Researcher: The binder covers a helix face and the neighbouring strand of a Streptomyces histidine kinase/HSP90-like ATPase domain-containing protein.

The target sequence is: MLLRTEFDAGGLPLLRSLVEEVGLRTGLAGAVRGALVQAVAEIAADAVEHGSGAGTVGIRSLDGALCCEVTEHGPGATAERSAGLGPRLAEALVTAPGAGGGRVRVHGTARGTSTTLSVPLPASATAPPATAPPAR

The starting 68-residue minibinder is: MEKEVKKHFAKYGKNYRKQKVYFQDPDGKDMIVETYLSDEKGLVLLVFKSLKGKLLEYREYKVADLLQ

Computed backbone of the complex, before any changes:
Amino acid sequence: MLLRTEFDAGGLPLLRSLVEEVGLRTGLAGAVRGALVQAVAEIAADAVEHGSGAGTVGIRSLDGALCCEVTEHGPGATAERSAGLGPRLAEALVTAPGAGGGRVRVHGTARGTSTTLSVPLPASATAPPATAPPAR
Amino acid sequence: MEKEVKKHFAKYGKNYRKQKVYFQDPDGKDMIVETYLSDEKGLVLLVFKSLKGKLLEYREYKVADLLQ
């Protein structure tokens, strides 16, 4: 887990700075990093404005990607109000040309909404899995 | 380096938010980040510490720069 933090409306600038740090320390190119930071910010702002007003962000590295989960608690899955545009804006940001080819998924539950997004990490020098030649 | 962090802290005056955040460097090094946000000054300060409280580094952001 690279980052785990709670957020609320007043803390969105803090959240942005922490996501920026994750992007810098993991070596994301500027365009990918900018897309990630803004996408997380849009999802978090949506949770603040149209959800419970607070939530948790967790970021980890998985399978060559940074995976971010934004979780809010509240009546998300059963809410009858219009959903915010945050997840749609986040998807547009991470799928845009030059943003590295990210993904966004939304999962509603009875107790809240979880939105996950990912962006690819820079290619690492990794030996191919078939580095073990046949025994002779 | 602690003295320099206290100077930055003084810039934040009386209207700031502070929280502690778990952070792990990609190399696996665990850290606690003490965060400071001043809406009045438009500043964010991140203070990276070891789990035992040793100051490792700090970074300052202008809120306006984060919005772009």
């Amino acid at each position: 887990m690279l980052l785990r933090t709670e957020f609320d409306a007043g803390g969105l600038p803090l959240l942005r700075s922490l996501v920026e740090e994750v992007g810098l320390r993991t070596g994301l190119a500027g365009a990918v990093r900018g897309a990630l930071v803004q996408a997380v910010a849009e999802i978090a702002a949506d949770a603040v404005e149209h959800g419970s007003g607070a939530g948790t962000v967790g970021i980890r590295s998985l399978d060559g990607a940074l995976c971010c989960e934004v979780t809010e608690h509240g009546p998300g899955a059963t809410a009858e109000r219009s959903a915010g545009l945050g997840p749609r804006l986040a998807e547009a940001l991470v799928t845009a040309p030059g943003a590295g080819g990210g993904r966004v998924r939304v999962h509603g539950t009875a107790r809240g909404t979880s939105t996950t997004l990912s962006v690819p990490l820079p290619a690492s020098a990794t030996a191919p899995p078939a580095t073990a030649p046949p025994a002779r | 380096m602690e003295k320099e962090v206290k100077k930055h802290f003084a810039k934040y005056g009386k209207n700031y938010r502070k929280q502690k955040v778990y952070f792990q460097d990609p190399d696996g090094k665990d850290m606690i980040v003490e965060t400071y946000l001043s809406d009045e000054k438009g500043l964010v300060l991140l203070v990276f510490k070891s789990l035992k409280g040793k100051l490792l580094e700090y970074r300052e952001y202008k809120v306006a720069d984060l919005l772009q």

What does that surface offer?

Modeller: The target helix presents nonpolar P13, L14 and L18, then charged E21 and R25, while the strand carries T5. All structures and outcomes here come from computation, not experiment. Each trial is compared with the template, the best design so far.

Researcher: What do V33W and L46Y do together?

Modeller: They are predicted to be severely damaging. Binder V33, in strand 2, only grazes target L18, while L46, in strand 3, rests against target S17, L18 and E21. The variant cannot be placed reliably, so crowding by the larger rings is only an inference.

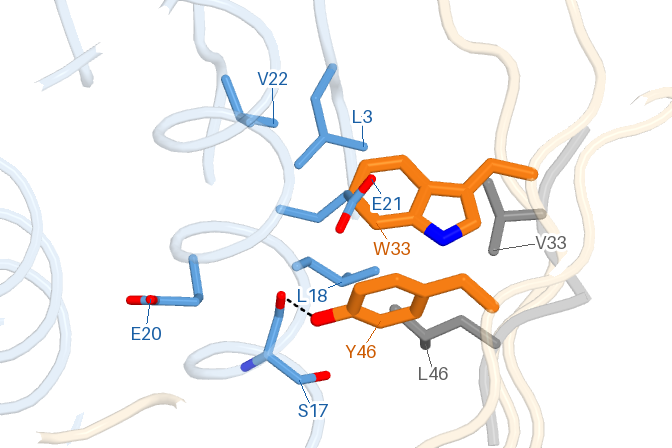
L46Y and V33W near target S17, L18 and E21, with old side chains gray, new ones orange and target residues blue. These views use one predicted model apiece and draw its polar contacts as dashes; the text follows the consensus of the predictions, so the two can differ.

Researcher: And V21A with L67M?

Modeller: This pair is predicted to be advantageous and enters the template. In strand 1, alanine keeps valine's contacts with target T5 and L18. In helix 2, methionine retains target R16 and adds P13. Binder Y22 gains a backbone hydrogen bond to target R4, though binder R17 loses one to target G10. Closer strand pairing or methionine's reach could be responsible.

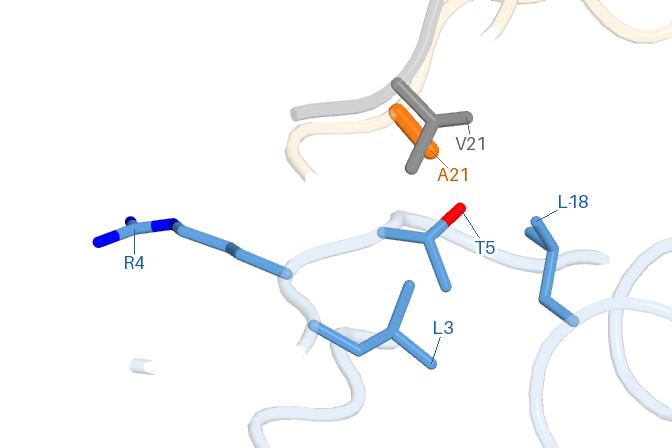
V21A beside target T5 and L18.

Researcher: What about T35A?

Modeller: It is predicted to be tolerated, and the template stays. This strand 2 position keeps target L14 but lets go of L18, suggesting that threonine's contact there is dispensable.

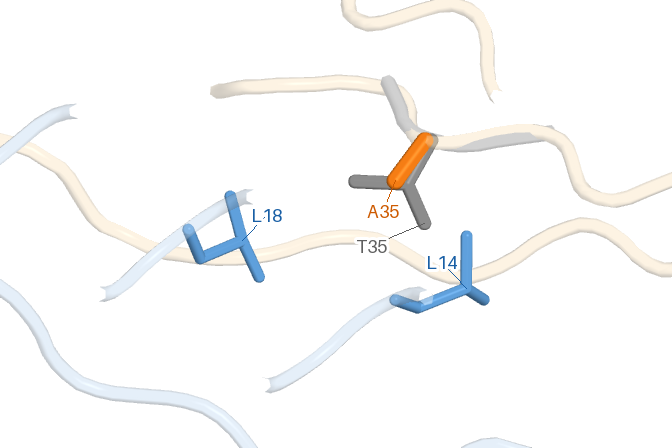
T35A with target L14 and L18.

Researcher: How do T35W and M67Y fare?

Modeller: They are predicted to be damaging. Tryptophan still meets target L14 and L18, but tyrosine loses target P13. Binder Q19 also loses its hydrogen bond to target T5, and binder A21 its contact with target L18. The bulky tryptophan may displace its neighbours, although either substitution could be at fault.

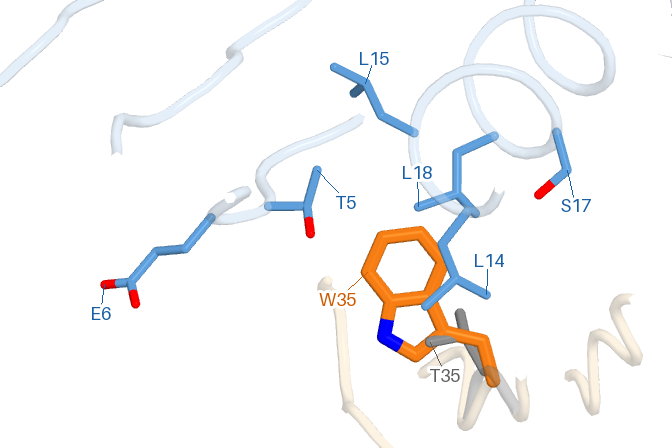
T35W among target T5, L14 and L18.

Researcher: What happens with L37Y and Y61F?

Modeller: The combination is predicted to be damaging. Position 37, in strand 2, still touches target P13 and L14, but binder V44 loses target P13. In strand 4, phenylalanine keeps target S17 and E20 but lacks the hydroxyl that bonds to target E21. Either loss may matter.

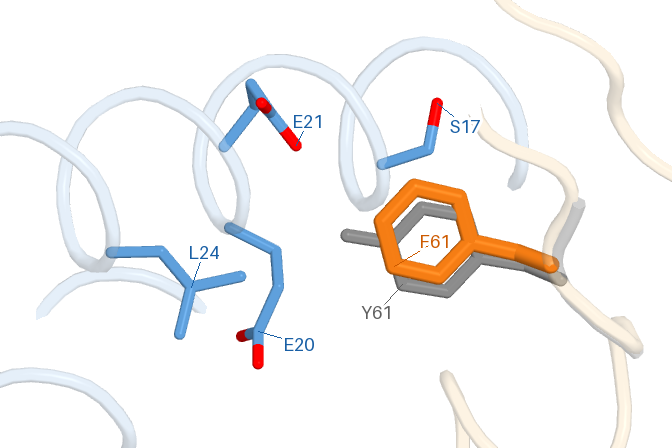
Y61F near target S17, E20 and E21.

Researcher: And F23H?

Modeller: That is predicted to be tolerated, without being adopted. In strand 1, phenylalanine lies against target E21, V22 and R25, whereas histidine hydrogen-bonds to the backbone of target L2. Binder Q24 adds a backbone bond to target M1, so polar contacts may offset the lost packing.

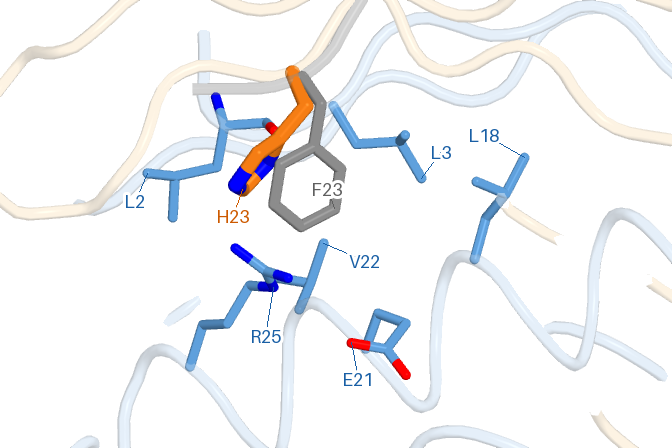
F23H with target L2, E21, V22 and R25.

Researcher: What comes of A21G with F48I?

Modeller: The effect is predicted to be severely damaging. Glycine loses target L18 and only brushes R4 and T5. In strand 3, binder F48 spans target E21 and R25, but isoleucine reaches only E21. That target glutamate also loses its hydrogen bond with binder Y61 and sits near the like charge of binder E57. Both regions probably suffer.

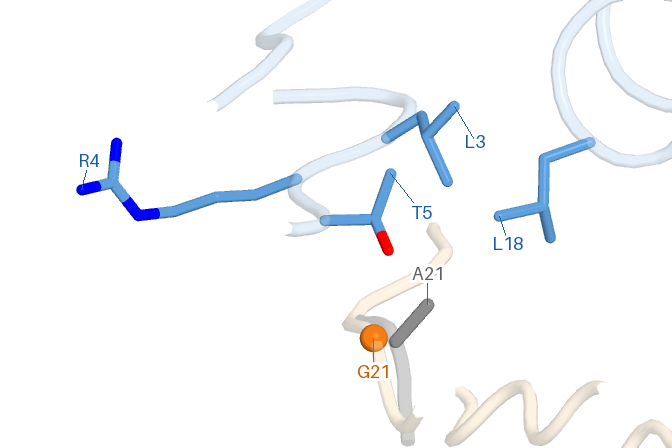
A21G beside target R4, T5 and L18.

Researcher: And A21T with F48G?

Modeller: These are predicted to be damaging. Threonine hydrogen-bonds to target T5 and keeps L18, but binder Y22 loses its backbone bond to target R4. Glycine makes no lasting contact in place of the ring. Poorer strand pairing and lost helix coverage are both plausible causes.

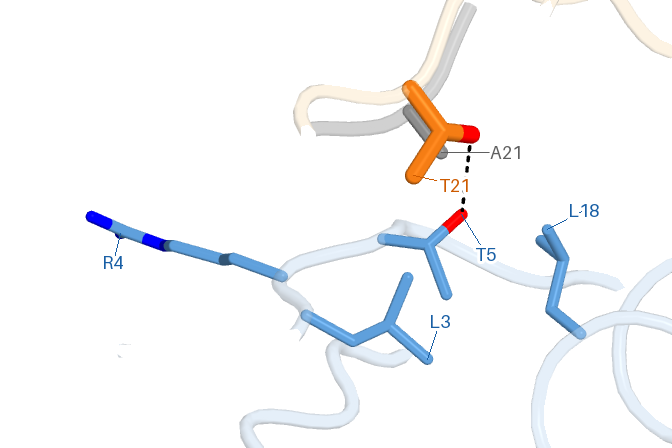
A21T beside target R4, T5 and L18.

Researcher: What does L37V do?

Modeller: It is predicted to be damaging. Leucine covers target P13 and L14, while valine touches only L14. Being nonpolar is apparently not enough without the reach.

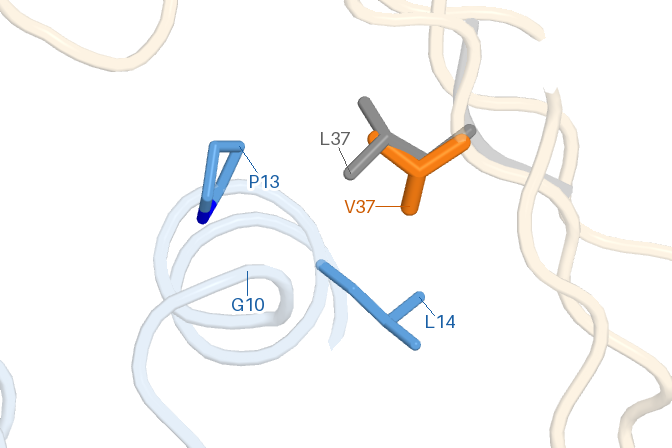
L37V near target P13 and L14.

Researcher: How about K29L?

Modeller: This substitution is predicted to be tolerated and is not carried forward. Neither side chain at this strand 2 position steadily touches the target. New contacts elsewhere, with target L3 and L14, bring no evident benefit.

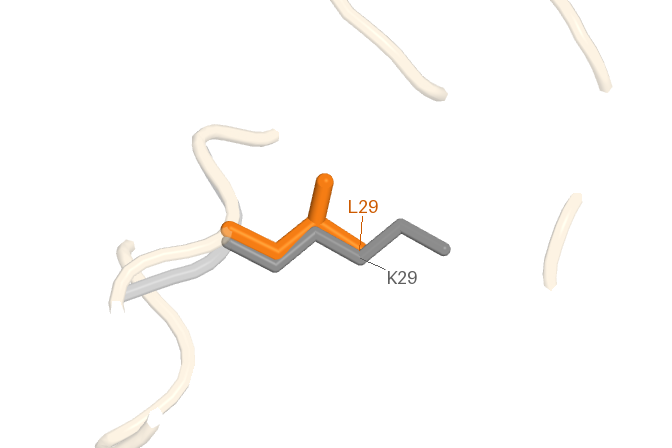
K29L, with no target residue close enough to draw.

Researcher: And L37D?

Modeller: Aspartate is predicted to be damaging. Like valine, it keeps target L14 and loses P13, and it also puts a charge beside a nonpolar patch. Binder R17 regains its hydrogen bond to target G10, apparently without compensating.

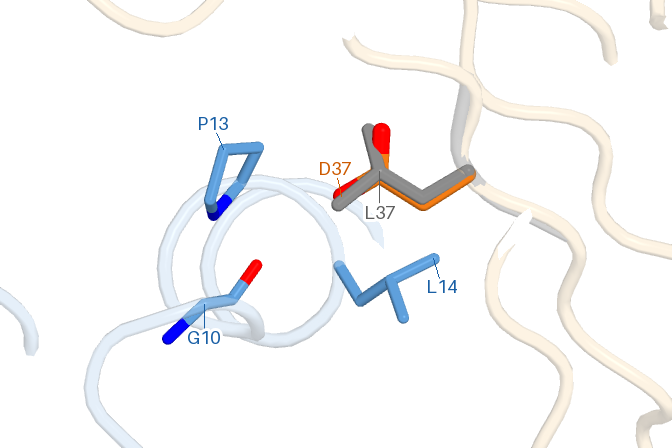
L37D near target G10, P13 and L14.

Researcher: What about F48I alone?

Modeller: It is predicted to be damaging. Isoleucine scarcely reaches target E21 and R25, and binder E57 again approaches target E21. The flat ring probably covers the carbon stems of those charged residues better. The setback is smaller than with A21G included, implying that glycine adds its own cost in that pair.

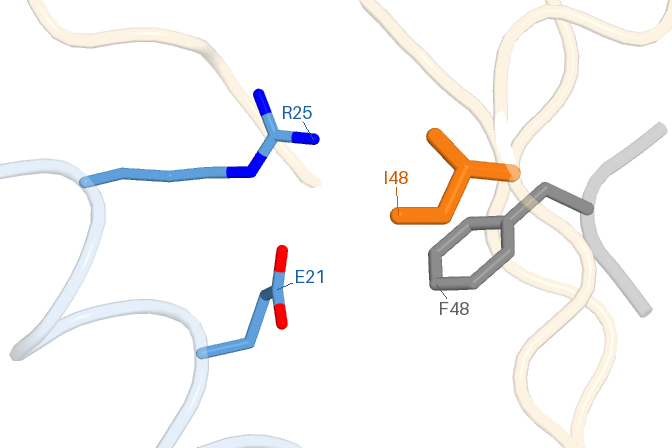
F48I with target E21 and R25.

Researcher: How does R59K fare?

Modeller: Lysine is predicted to be tolerated, though the template keeps arginine. From strand 4, either residue lies against target E21 and forms a salt bridge with it, so either positive group seems to serve.

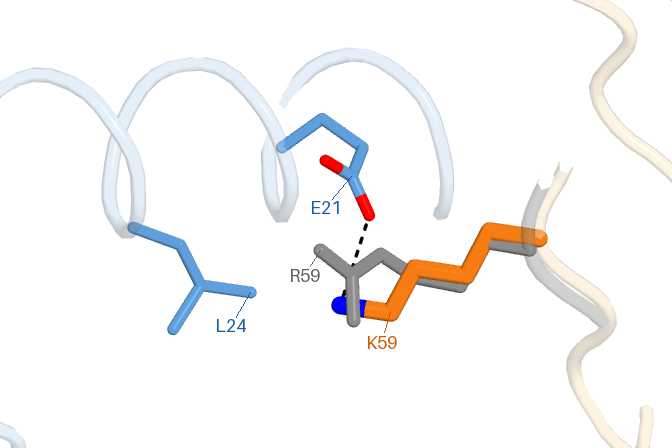
R59K near target E21 and L24.

Researcher: And E57D?

Modeller: It is predicted to be advantageous and joins the template. Both acids form a salt bridge from strand 4 to target R25, so the contacts do not explain the gain. A shorter side chain might give up less freedom when it pairs.

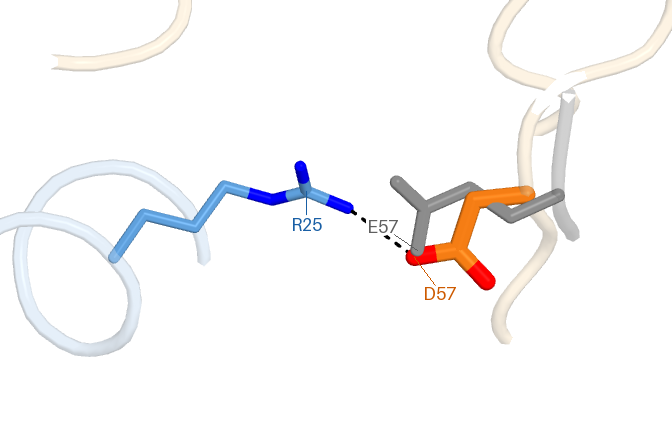
E57D beside target R25.

Researcher: What do F23M and T35A do together?

Modeller: They are predicted to be advantageous, and both are carried forward. Methionine keeps target E21 but loses V22 and R25, while alanine loses target L18 and only skims L14. These sparser contacts leave the gain unexplained. T35A alone makes little difference on the earlier template, which hints at methionine or the combination, but no trial isolates F23M.

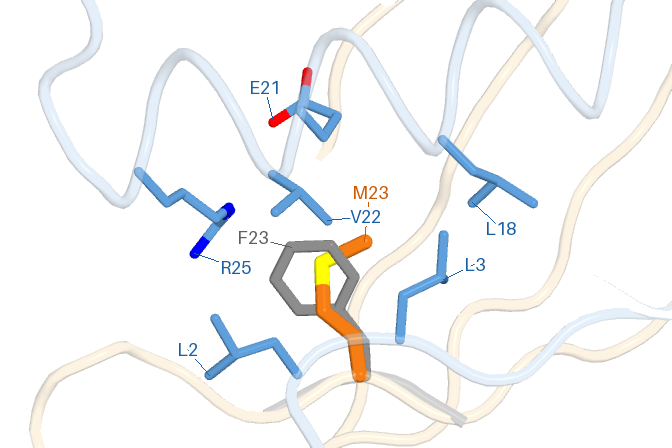
F23M among target E21, V22 and R25.

Researcher: And A35K with M67E?

Modeller: This pair is predicted to be severely damaging. Lysine reaches target L14 and L18 and hydrogen-bonds to target T5 and the E6 backbone, while binder Q19 loses those same bonds. Glutamate keeps target R16 but loses P13. Lysine may simply displace glutamine, though the cost cannot be assigned to either substitution.

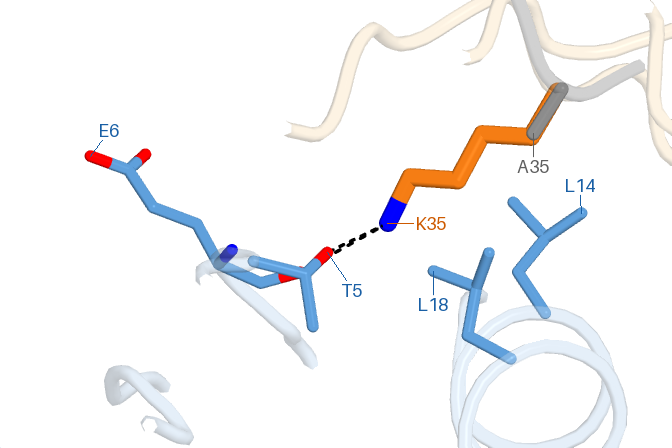
A35K among target T5, E6, L14 and L18.

Researcher: Which design is best overall?

Modeller: The one carrying V21A, F23M, T35A, E57D and L67M. It is predicted to be far better than the start, with a confidently modelled interface.

Its sequence is: MEKEVKKHFAKYGKNYRKQKAYMQDPDGKDMIVEAYLSDEKGLVLLVFKSLKGKLLDYREYKVADLMQ

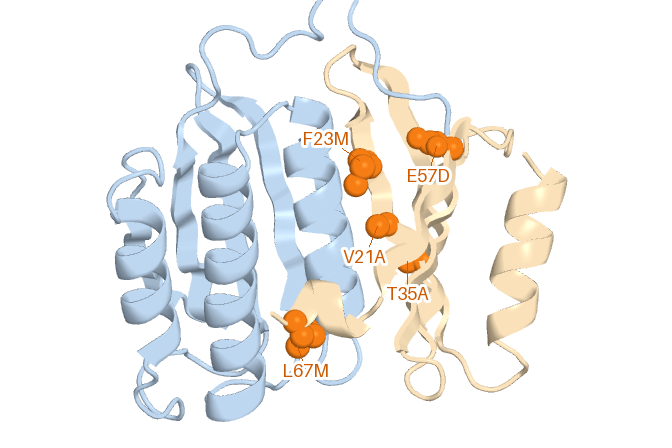
The final complex, with the target pale blue, the binder pale orange and side chains that differ from the start as orange spheres.

Researcher: What does this target want from a binder?

Modeller: Along the target strand, the predictions favor backbone pairing through binder Y22 and Q24, a small alanine at 21, and Q19 free to bond with target T5 and E6. Nearby, binder R17 pairs with target D8.

Over target P13, L14 and L18, they favor nonpolar side chains of suitable reach: binder V33, L37, V44, L46 and M67, with alanine sufficient at 35. Around target E21 and R25, they favor binder M23, the ring of F48, the hydroxyl-bearing Y61, a positive charge at 59 and aspartates at 25 and 57.

They disfavor valine or aspartate at binder position 37 and losing the ring at 48. On the evidence of paired substitutions only, they also caution against glycine at 21, large rings at 33 and 46, tryptophan or lysine at 35, and residues at 67 that give up target P13.